# Mutations in a minibinder against a tetratricopeptide repeat protein

The target was a tetratricopeptide repeat protein from Verrucomicrobiota.

Target sequence: MTTEELAQSAITEETPPANISPELHSLWLAKSGRWEEAHNLCSSISDPDGAWIHAYLHREEGDLPNARYWYHRAGRTEPASTVILEEEWRTITSHFLSRG

Starting binder sequence: MSLKEKLEEMEKLIEQLKAIKKQPGGEDTEEYRRLKSELFDSVIDIDEGEDEEEEEDNEYLRKKFEELREYVERFILP

This is the structural model for those sequences.
Amino acid sequence: MTTEELAQSAITEETPPANISPELHSLWLAKSGRWEEAHNLCSSISDPDGAWIHAYLHREEGDLPNARYWYHRAGRTEPASTVILEEEWRTITSHFLSRG
Amino acid sequence: MSLKEKLEEMEKLIEQLKAIKKQPGGEDTEEYRRLKSELFDSVIDIDEGEDEEEEEDNEYLRKKFEELREYVERFILP
């Protein structure tokens, strides 16, 4: 499965693809515009993986102090202001797709 | 600043945020957002800091930090 396939399914389908990880499920929900569901799911995922998705979600909503905290918990550098949300979503999603 | 002094500043920020949060609409204020940012900077600074060799209570202070961080994550982070 590619990042583009996951992104497309989040736009066209009401349920995520079968047999994806909780990390990918949370990212699918985020792409679908289901922010609270994505947030609740990533909160149950262990650090650092859950924290990275958590940071992205708070960045998406514009709570930058909160996002910065969660990037720290993830051991990740906060993206430069020029990195748009779609670009970051793809980076994070590609990471979890490549890991299995 | 020592770990003990940093924790005292963190506690002061937490108490200020709690007081503002009790006010109607307090969480939507510019003051709340600024103090929240200051608090997160404080947490990061403490977490990244090394224990001071001369500080006799390092184990106690690190345990206190963990408790304060848990509070922040559960009650200050929406």

All structures were computed models of the target with the binder, and every binding outcome is a prediction drawn from them, not a measurement.

## R33Q and P78M

Binder R33, in helix 2, had no consistent contact with the target, and the C-terminal P78 grazed target H39, H58 and N66. With R33Q and P78M, the variant ranked about level with the starting design, which remained the running best. Q33 brushed target D63 and M78 brushed H39, so neither formed a substantial interaction.

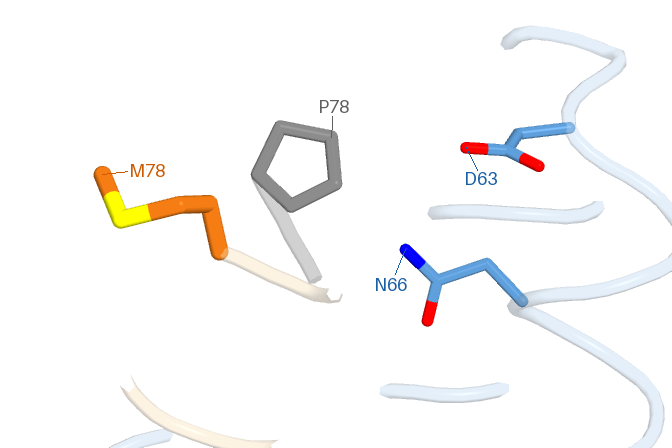
P78M near target D63 and N66, with the old side chain in gray, the new one in orange and target residues in blue. The close-ups each come from a single predicted structure, whose polar contacts are dashed; the description keeps to bonds found in a majority of the models.

## R33P and E73K

R33P was paired with E73K in binder helix 3. R33 made no lasting contact, whereas E73 hydrogen-bonded to target Y69, lay against Y69 and W70, and formed a salt bridge with target R73. The variant scored below the running best and was dropped. It could not be placed confidently on the target. Lysine would face R73 with a like charge, and proline can disrupt a helix, so either mutation could have been responsible.

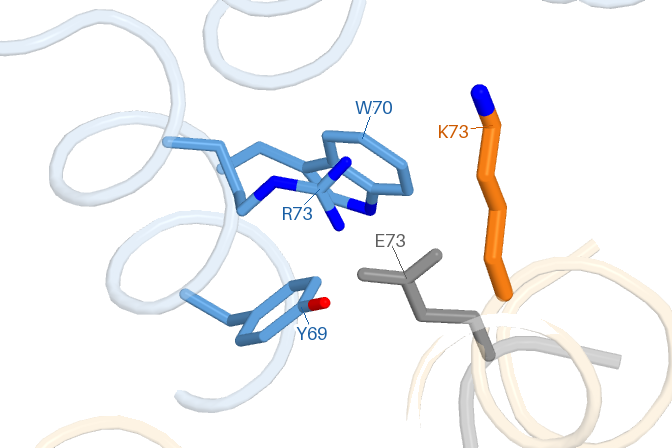
E73K with target Y69, W70 and R73.

## E59V and K63R

These mutations changed two residues of binder helix 3, neither in regular contact with the target. The variant ranked higher and became the running best. V59 and R63 also stayed off the interface, so the contacts did not explain the gain.

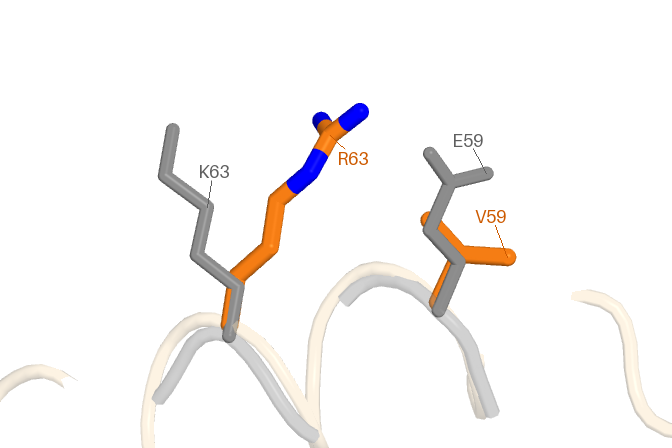
E59V and K63R, with no target residue close enough to draw.

## D47Y

Binder D47, in helix 2, hydrogen-bonded to target H72. Replacing it with tyrosine gave a variant that scored below the running best, and D47 was kept. No reliable bound arrangement emerged. A large aromatic ring was probably a poor substitute for a short carboxylate beside the histidine.

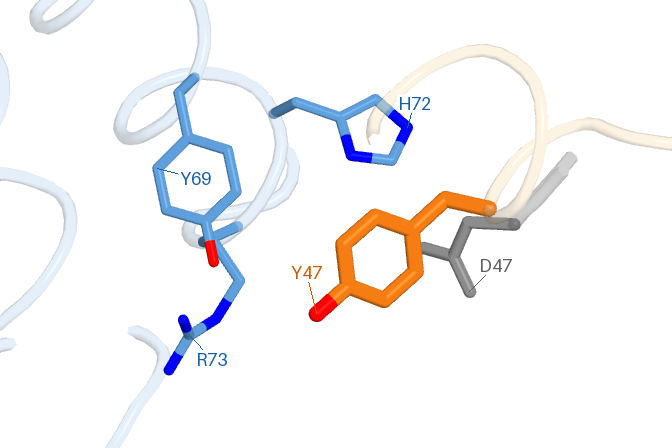
D47Y with target Y69, H72 and R73.

## S37V and P78N

In the running best, S37 of binder helix 2 only skimmed target P65, and P78 had a backbone hydrogen bond to target H39. The variant carrying S37V and P78N scored above it, and both mutations were carried forward.

V37 rested against P65, and N78 kept the bond to H39. Elsewhere, binder K36 lost its salt bridge with target D63, binder L77 lost its packing with target N66, and the binder's acidic E73 and D47 came close together. Valine's nonpolar branches plausibly suited the proline ring, although neither mutation was tested alone.

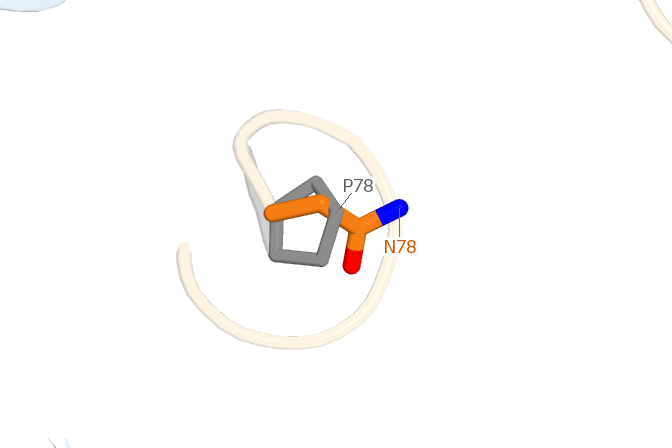
P78N, with no target residue close enough to draw.

## E73D

This mutation shortened binder E73, which lay near binder D47 and engaged target Y69, W70 and R73. The variant ranked lower than the running best and was discarded.

D73 retained the hydrogen bond to Y69, the contact with W70 and the salt bridge with R73, but no longer packed against Y69. Binder L77 also left W70, and binder N78 lost its bond to H39. Charge alone thus seemed insufficient, and glutamate's extra methylene probably helped it lie along the aromatic surface.

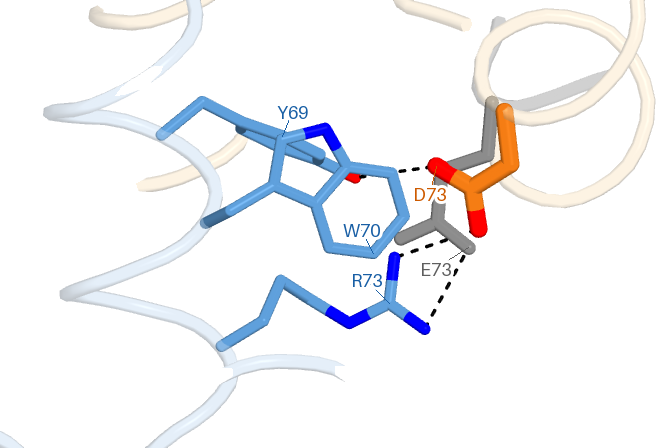
E73D with target Y69, W70 and R73.

## R69K

Binder R69, in helix 3, sat close to the likewise positive target R73. Substituting lysine put the variant far below the running best, so R69 stayed. The model gave no dependable placement for the binder. Because the charge was conserved, the result suggested a need for arginine's reach or its flat guanidinium group, which had lain against target Y69 in the starting design.

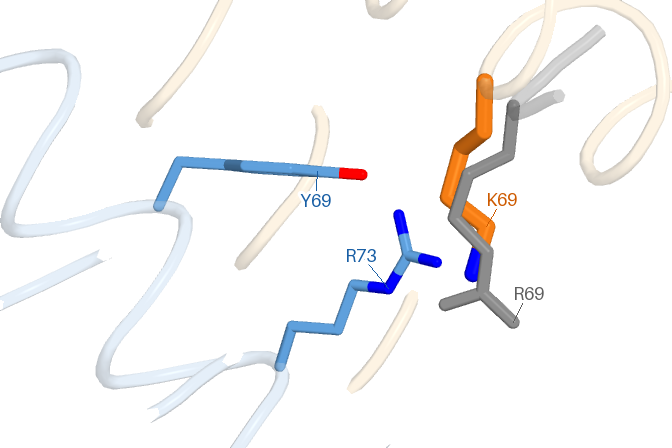
R69K with target Y69 and R73.

## D47L and R69L

Leucine replaced both binder D47, the hydrogen-bond partner of target H72, and binder R69, the neighbor of target R73. This variant ranked far lower than the running best and was rejected. Its position on the target was uncertain. Removing the like-charge pairing evidently did not make up for losing these polar side chains, though the effects of the mutations could not be separated.

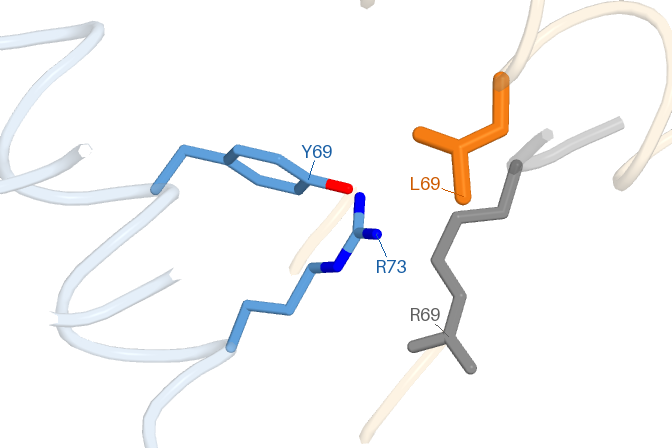
R69L with target Y69 and R73.

## F40M and E48N

Both mutations fell in binder helix 2, where F40 lay against target P65, and E48 both packed against and hydrogen-bonded to target H72. The variant scored below the running best and was not retained.

M40 contacted P65 and Y69, but N48 hardly reached H72. Binder K36 regained its salt bridge with D63 and binder R69 met target Y69, while binder L77 lost W70. The reduced contact with H72 was a plausible cause, but a cost from methionine could not be excluded.

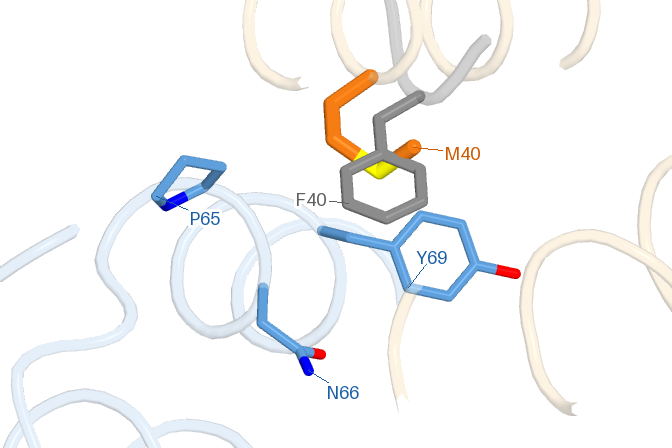
F40M with target P65, N66 and Y69.

## R33K and N78Q

Binder R33 had no persistent partner on the target, and N78 made a backbone hydrogen bond to target H39. Together, R33K and N78Q ranked higher, and this variant took over as the running best.

K33 remained out of contact. Q78 made backbone hydrogen bonds to target H39, H54 and H58, and binder L77 again packed against target N66. The new contacts pointed to a better seated C-terminus, although this variant did not isolate either mutation.

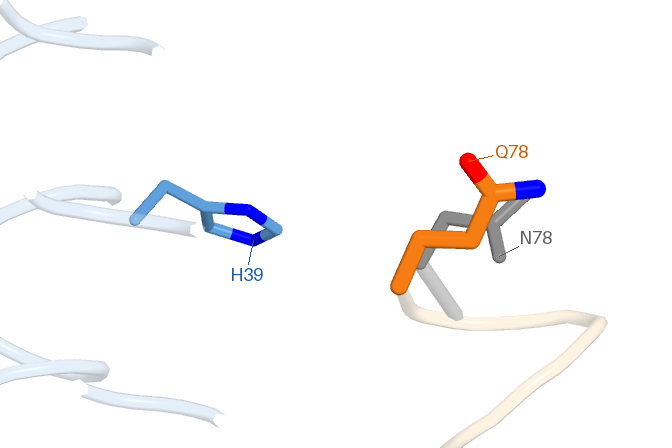
N78Q with target H39.

## R69Q

This mutation removed the charge of binder R69, next to target R73, while keeping a polar side chain. The variant scored far below the running best and was set aside.

Q69 hydrogen-bonded to target Y69, and binder E48 lost its hydrogen bond to H72. The contacts hardly accounted for so large a drop. Taken with the lysine and leucine variants, it suggested that neither charge, polarity nor nonpolar bulk alone could replace arginine.

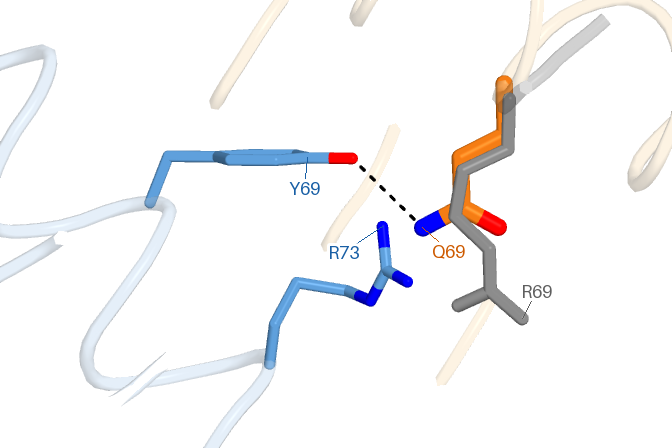
R69Q with target Y69 and R73.

## Q78N

Binder Q78, with its backbone hydrogen bonds to target H39, H54 and H58, was returned to asparagine while K33 was kept. The reversion ranked lower, leaving Q78 in the running best.

N78 made only glancing contact with H39, H58 and N66. This isolated an advantage of glutamine over asparagine. Since the bonds involved the backbone, the longer side chain may have acted indirectly, by positioning the chain end among the histidines.

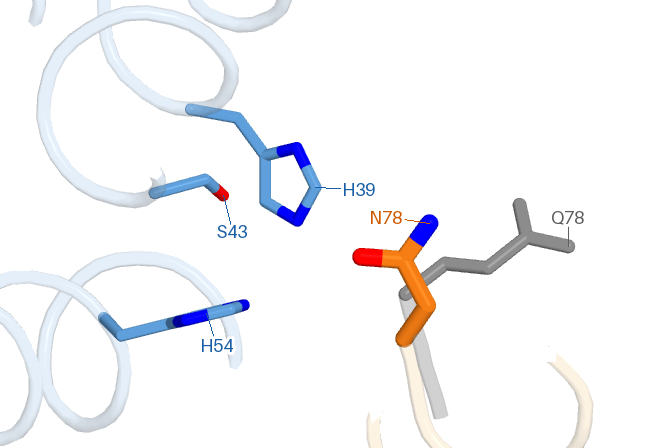
Q78N with target H39, S43 and H54.

## E48N and Q78T

Binder E48 packed against target H72 and hydrogen-bonded to it, while Q78 was bonded to H39, H54 and H58. With asparagine and threonine in their places, the variant scored below the running best, and neither mutation was adopted.

N48 again only grazed H72, and T78 kept a backbone bond to H39 alone. Both side chains were shorter and both sites lost contacts, so either could have contributed.

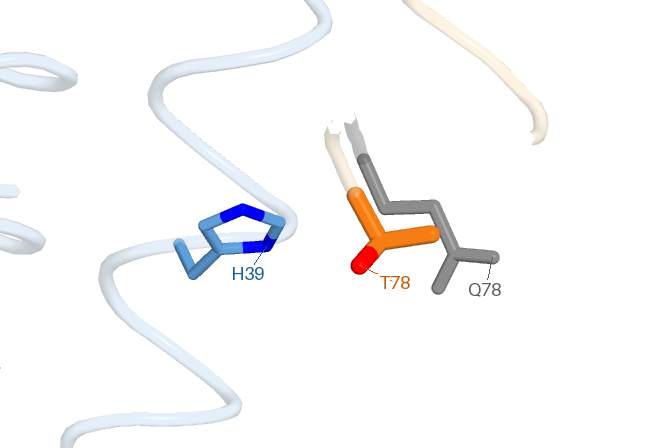
Q78T with target H39.

## D47E and L77F

D47E lengthened the binder's hydrogen-bond partner for target H72. L77F enlarged a helix 3 residue that lay against target N66, Y69 and W70 and had a backbone hydrogen bond to N66. The pair ranked lower than the running best and was dropped.

E47 still bonded to H72. F77 packed against P65, N66 and Y69, with a backbone bond to W70, and binder K36 gained contacts with D63, P65 and N66. However, binder F40 lost P65, binder V43 lost Y69, and binder E48 lost its hydrogen bond to H72. The larger side chains may have displaced helix 2.

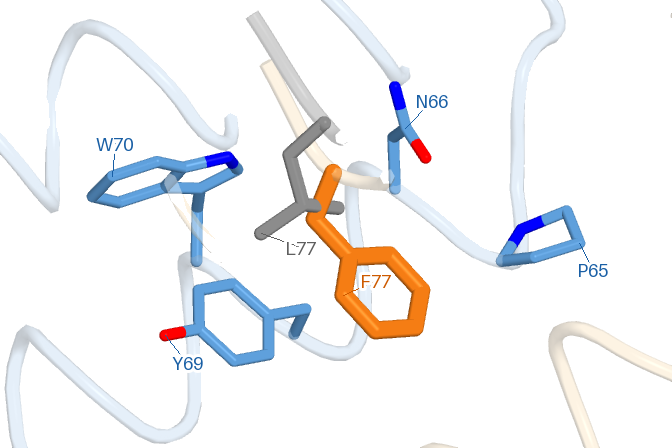
L77F with target P65, N66, Y69 and W70.

## F40V

Binder F40 lay against target P65 and Y69 in the running best. With valine there, the variant scored far above that design and replaced it as the running best.

V40 kept both contacts. Binder K36 formed its salt bridge with D63, binder I44 packed against target R68, and binder R69 packed against target Y69. The E48 hydrogen bond to H72, the L77 contact with W70 and the Q78 bond to H58 were lost. A compact side chain probably let the helices settle better against the target, which the longer phenylalanine and methionine may have hindered.

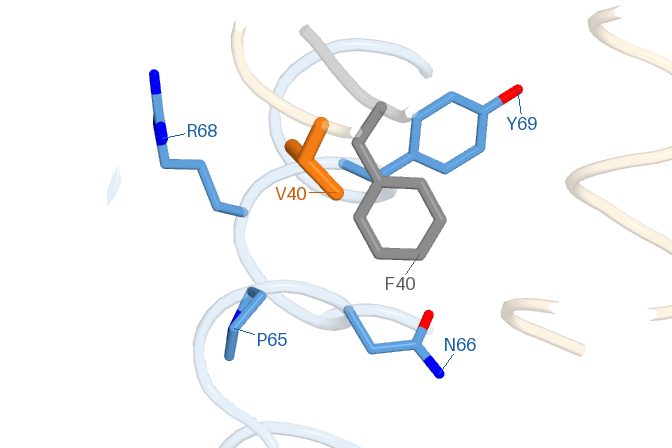
F40V with target P65, N66, R68 and Y69.

## E73F and L77Y

Aromatic residues replaced binder E73, which engaged target Y69, W70 and R73, and binder L77, which contacted target N66 and Y69. The variant ranked far lower than the running best and was not kept.

F73 lay against Y69, W70 and R73 but could form neither the hydrogen bond nor the salt bridge. Y77 contacted P65, N66 and Y69 without the backbone bond to N66. Binder K36 gained P65, but binder V43 and R69 left target Y69, and binder E48 left H72. Lost polar interactions and crowding were both plausible causes.

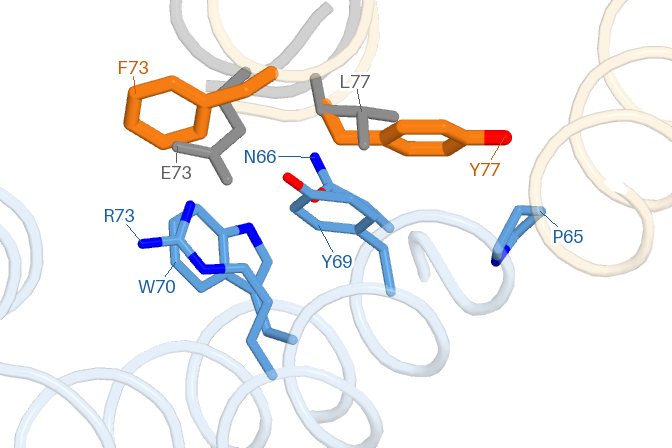
E73F and L77Y with target P65, N66, Y69, W70 and R73.

## S42V and E48L

In binder helix 2, S42 had no regular target contact and E48 lay against target H72. Changing them to valine and leucine left the variant scoring about the same as the running best, which was retained.

V42 stayed off the interface and L48 preserved the H72 contact, although binder I44 lost target R68. Position 48 therefore seemed to depend more on covering the histidine ring than on carrying a charge.

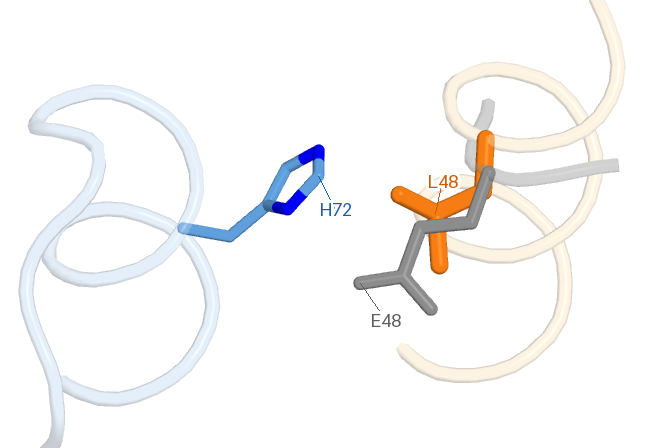
E48L with target H72.

## S42V and F75H

S42V was combined with F75H in binder helix 3, at positions that both lacked consistent target contacts. The variant ranked roughly even with the running best, and neither mutation was carried forward. V42 and H75 likewise did not engage the target, in keeping with the unchanged outcome.

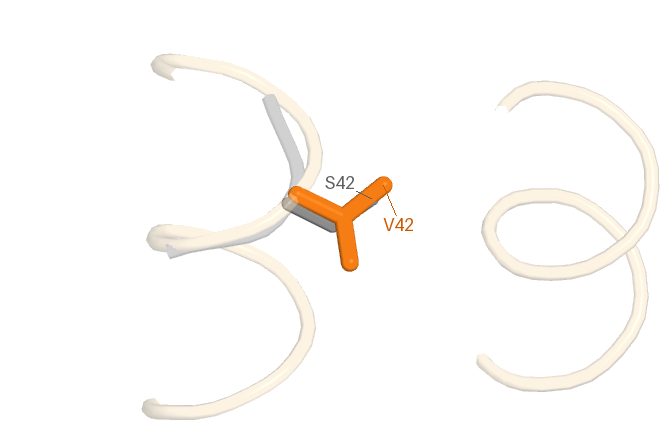
S42V, with no target residue close enough to draw.

## The final design

The best design overall was the F40V variant, which differed from the start by R33K, S37V, F40V, E59V, K63R and P78Q. It ranked far higher than the starting design, and its interface was predicted with confidence.

Final binder sequence: MSLKEKLEEMEKLIEQLKAIKKQPGGEDTEEYKRLKVELVDSVIDIDEGEDEEEEEDNVYLRRKFEELREYVERFILQ

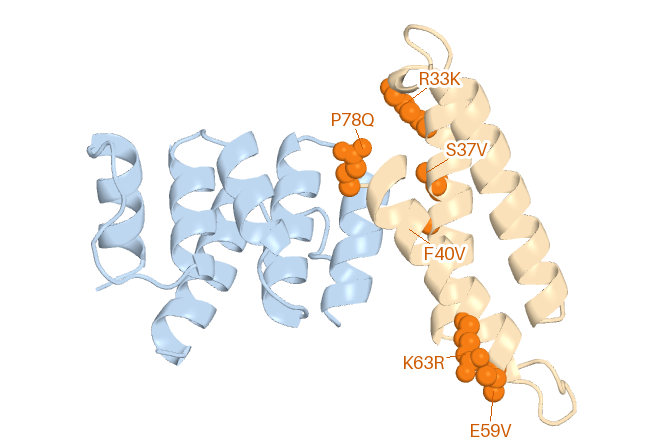
The final complex, with the target in pale blue, the binder in pale orange and side chains that differ from the start as orange spheres.

## What the predictions favored for this target

The modeled interface centered on target P65 and Y69, covered by binder V37, V40, V43 and L77. Compact aliphatic side chains were favored here, most clearly valine at 40. Both variants with an aromatic residue at 77 ranked lower, though each carried another mutation.

Binder helix 3 was best served by arginine at 69, lying against target Y69 despite the nearby positive charge, and by glutamate at 73, which reached target Y69, W70 and R73. At the C-terminus, glutamine was preferred to asparagine, with backbone bonds to target H39 and H54.

Around target H72, the predictions favored aspartate at binder position 47 for hydrogen bonding, and a side chain at 48 able to cover the ring, such as glutamate or leucine. Binder I44 lay against target R68 and H72, while binder K36 and D41 formed salt bridges with target D63 and R68, respectively. These last positions were not varied.

The predictions argued against replacing binder R69, even with lysine, against shortening E73 or removing its negative charge, and against a bulky ring at 40 or 47. With less certainty, they also disfavored proline within helix 2 and asparagine at 48.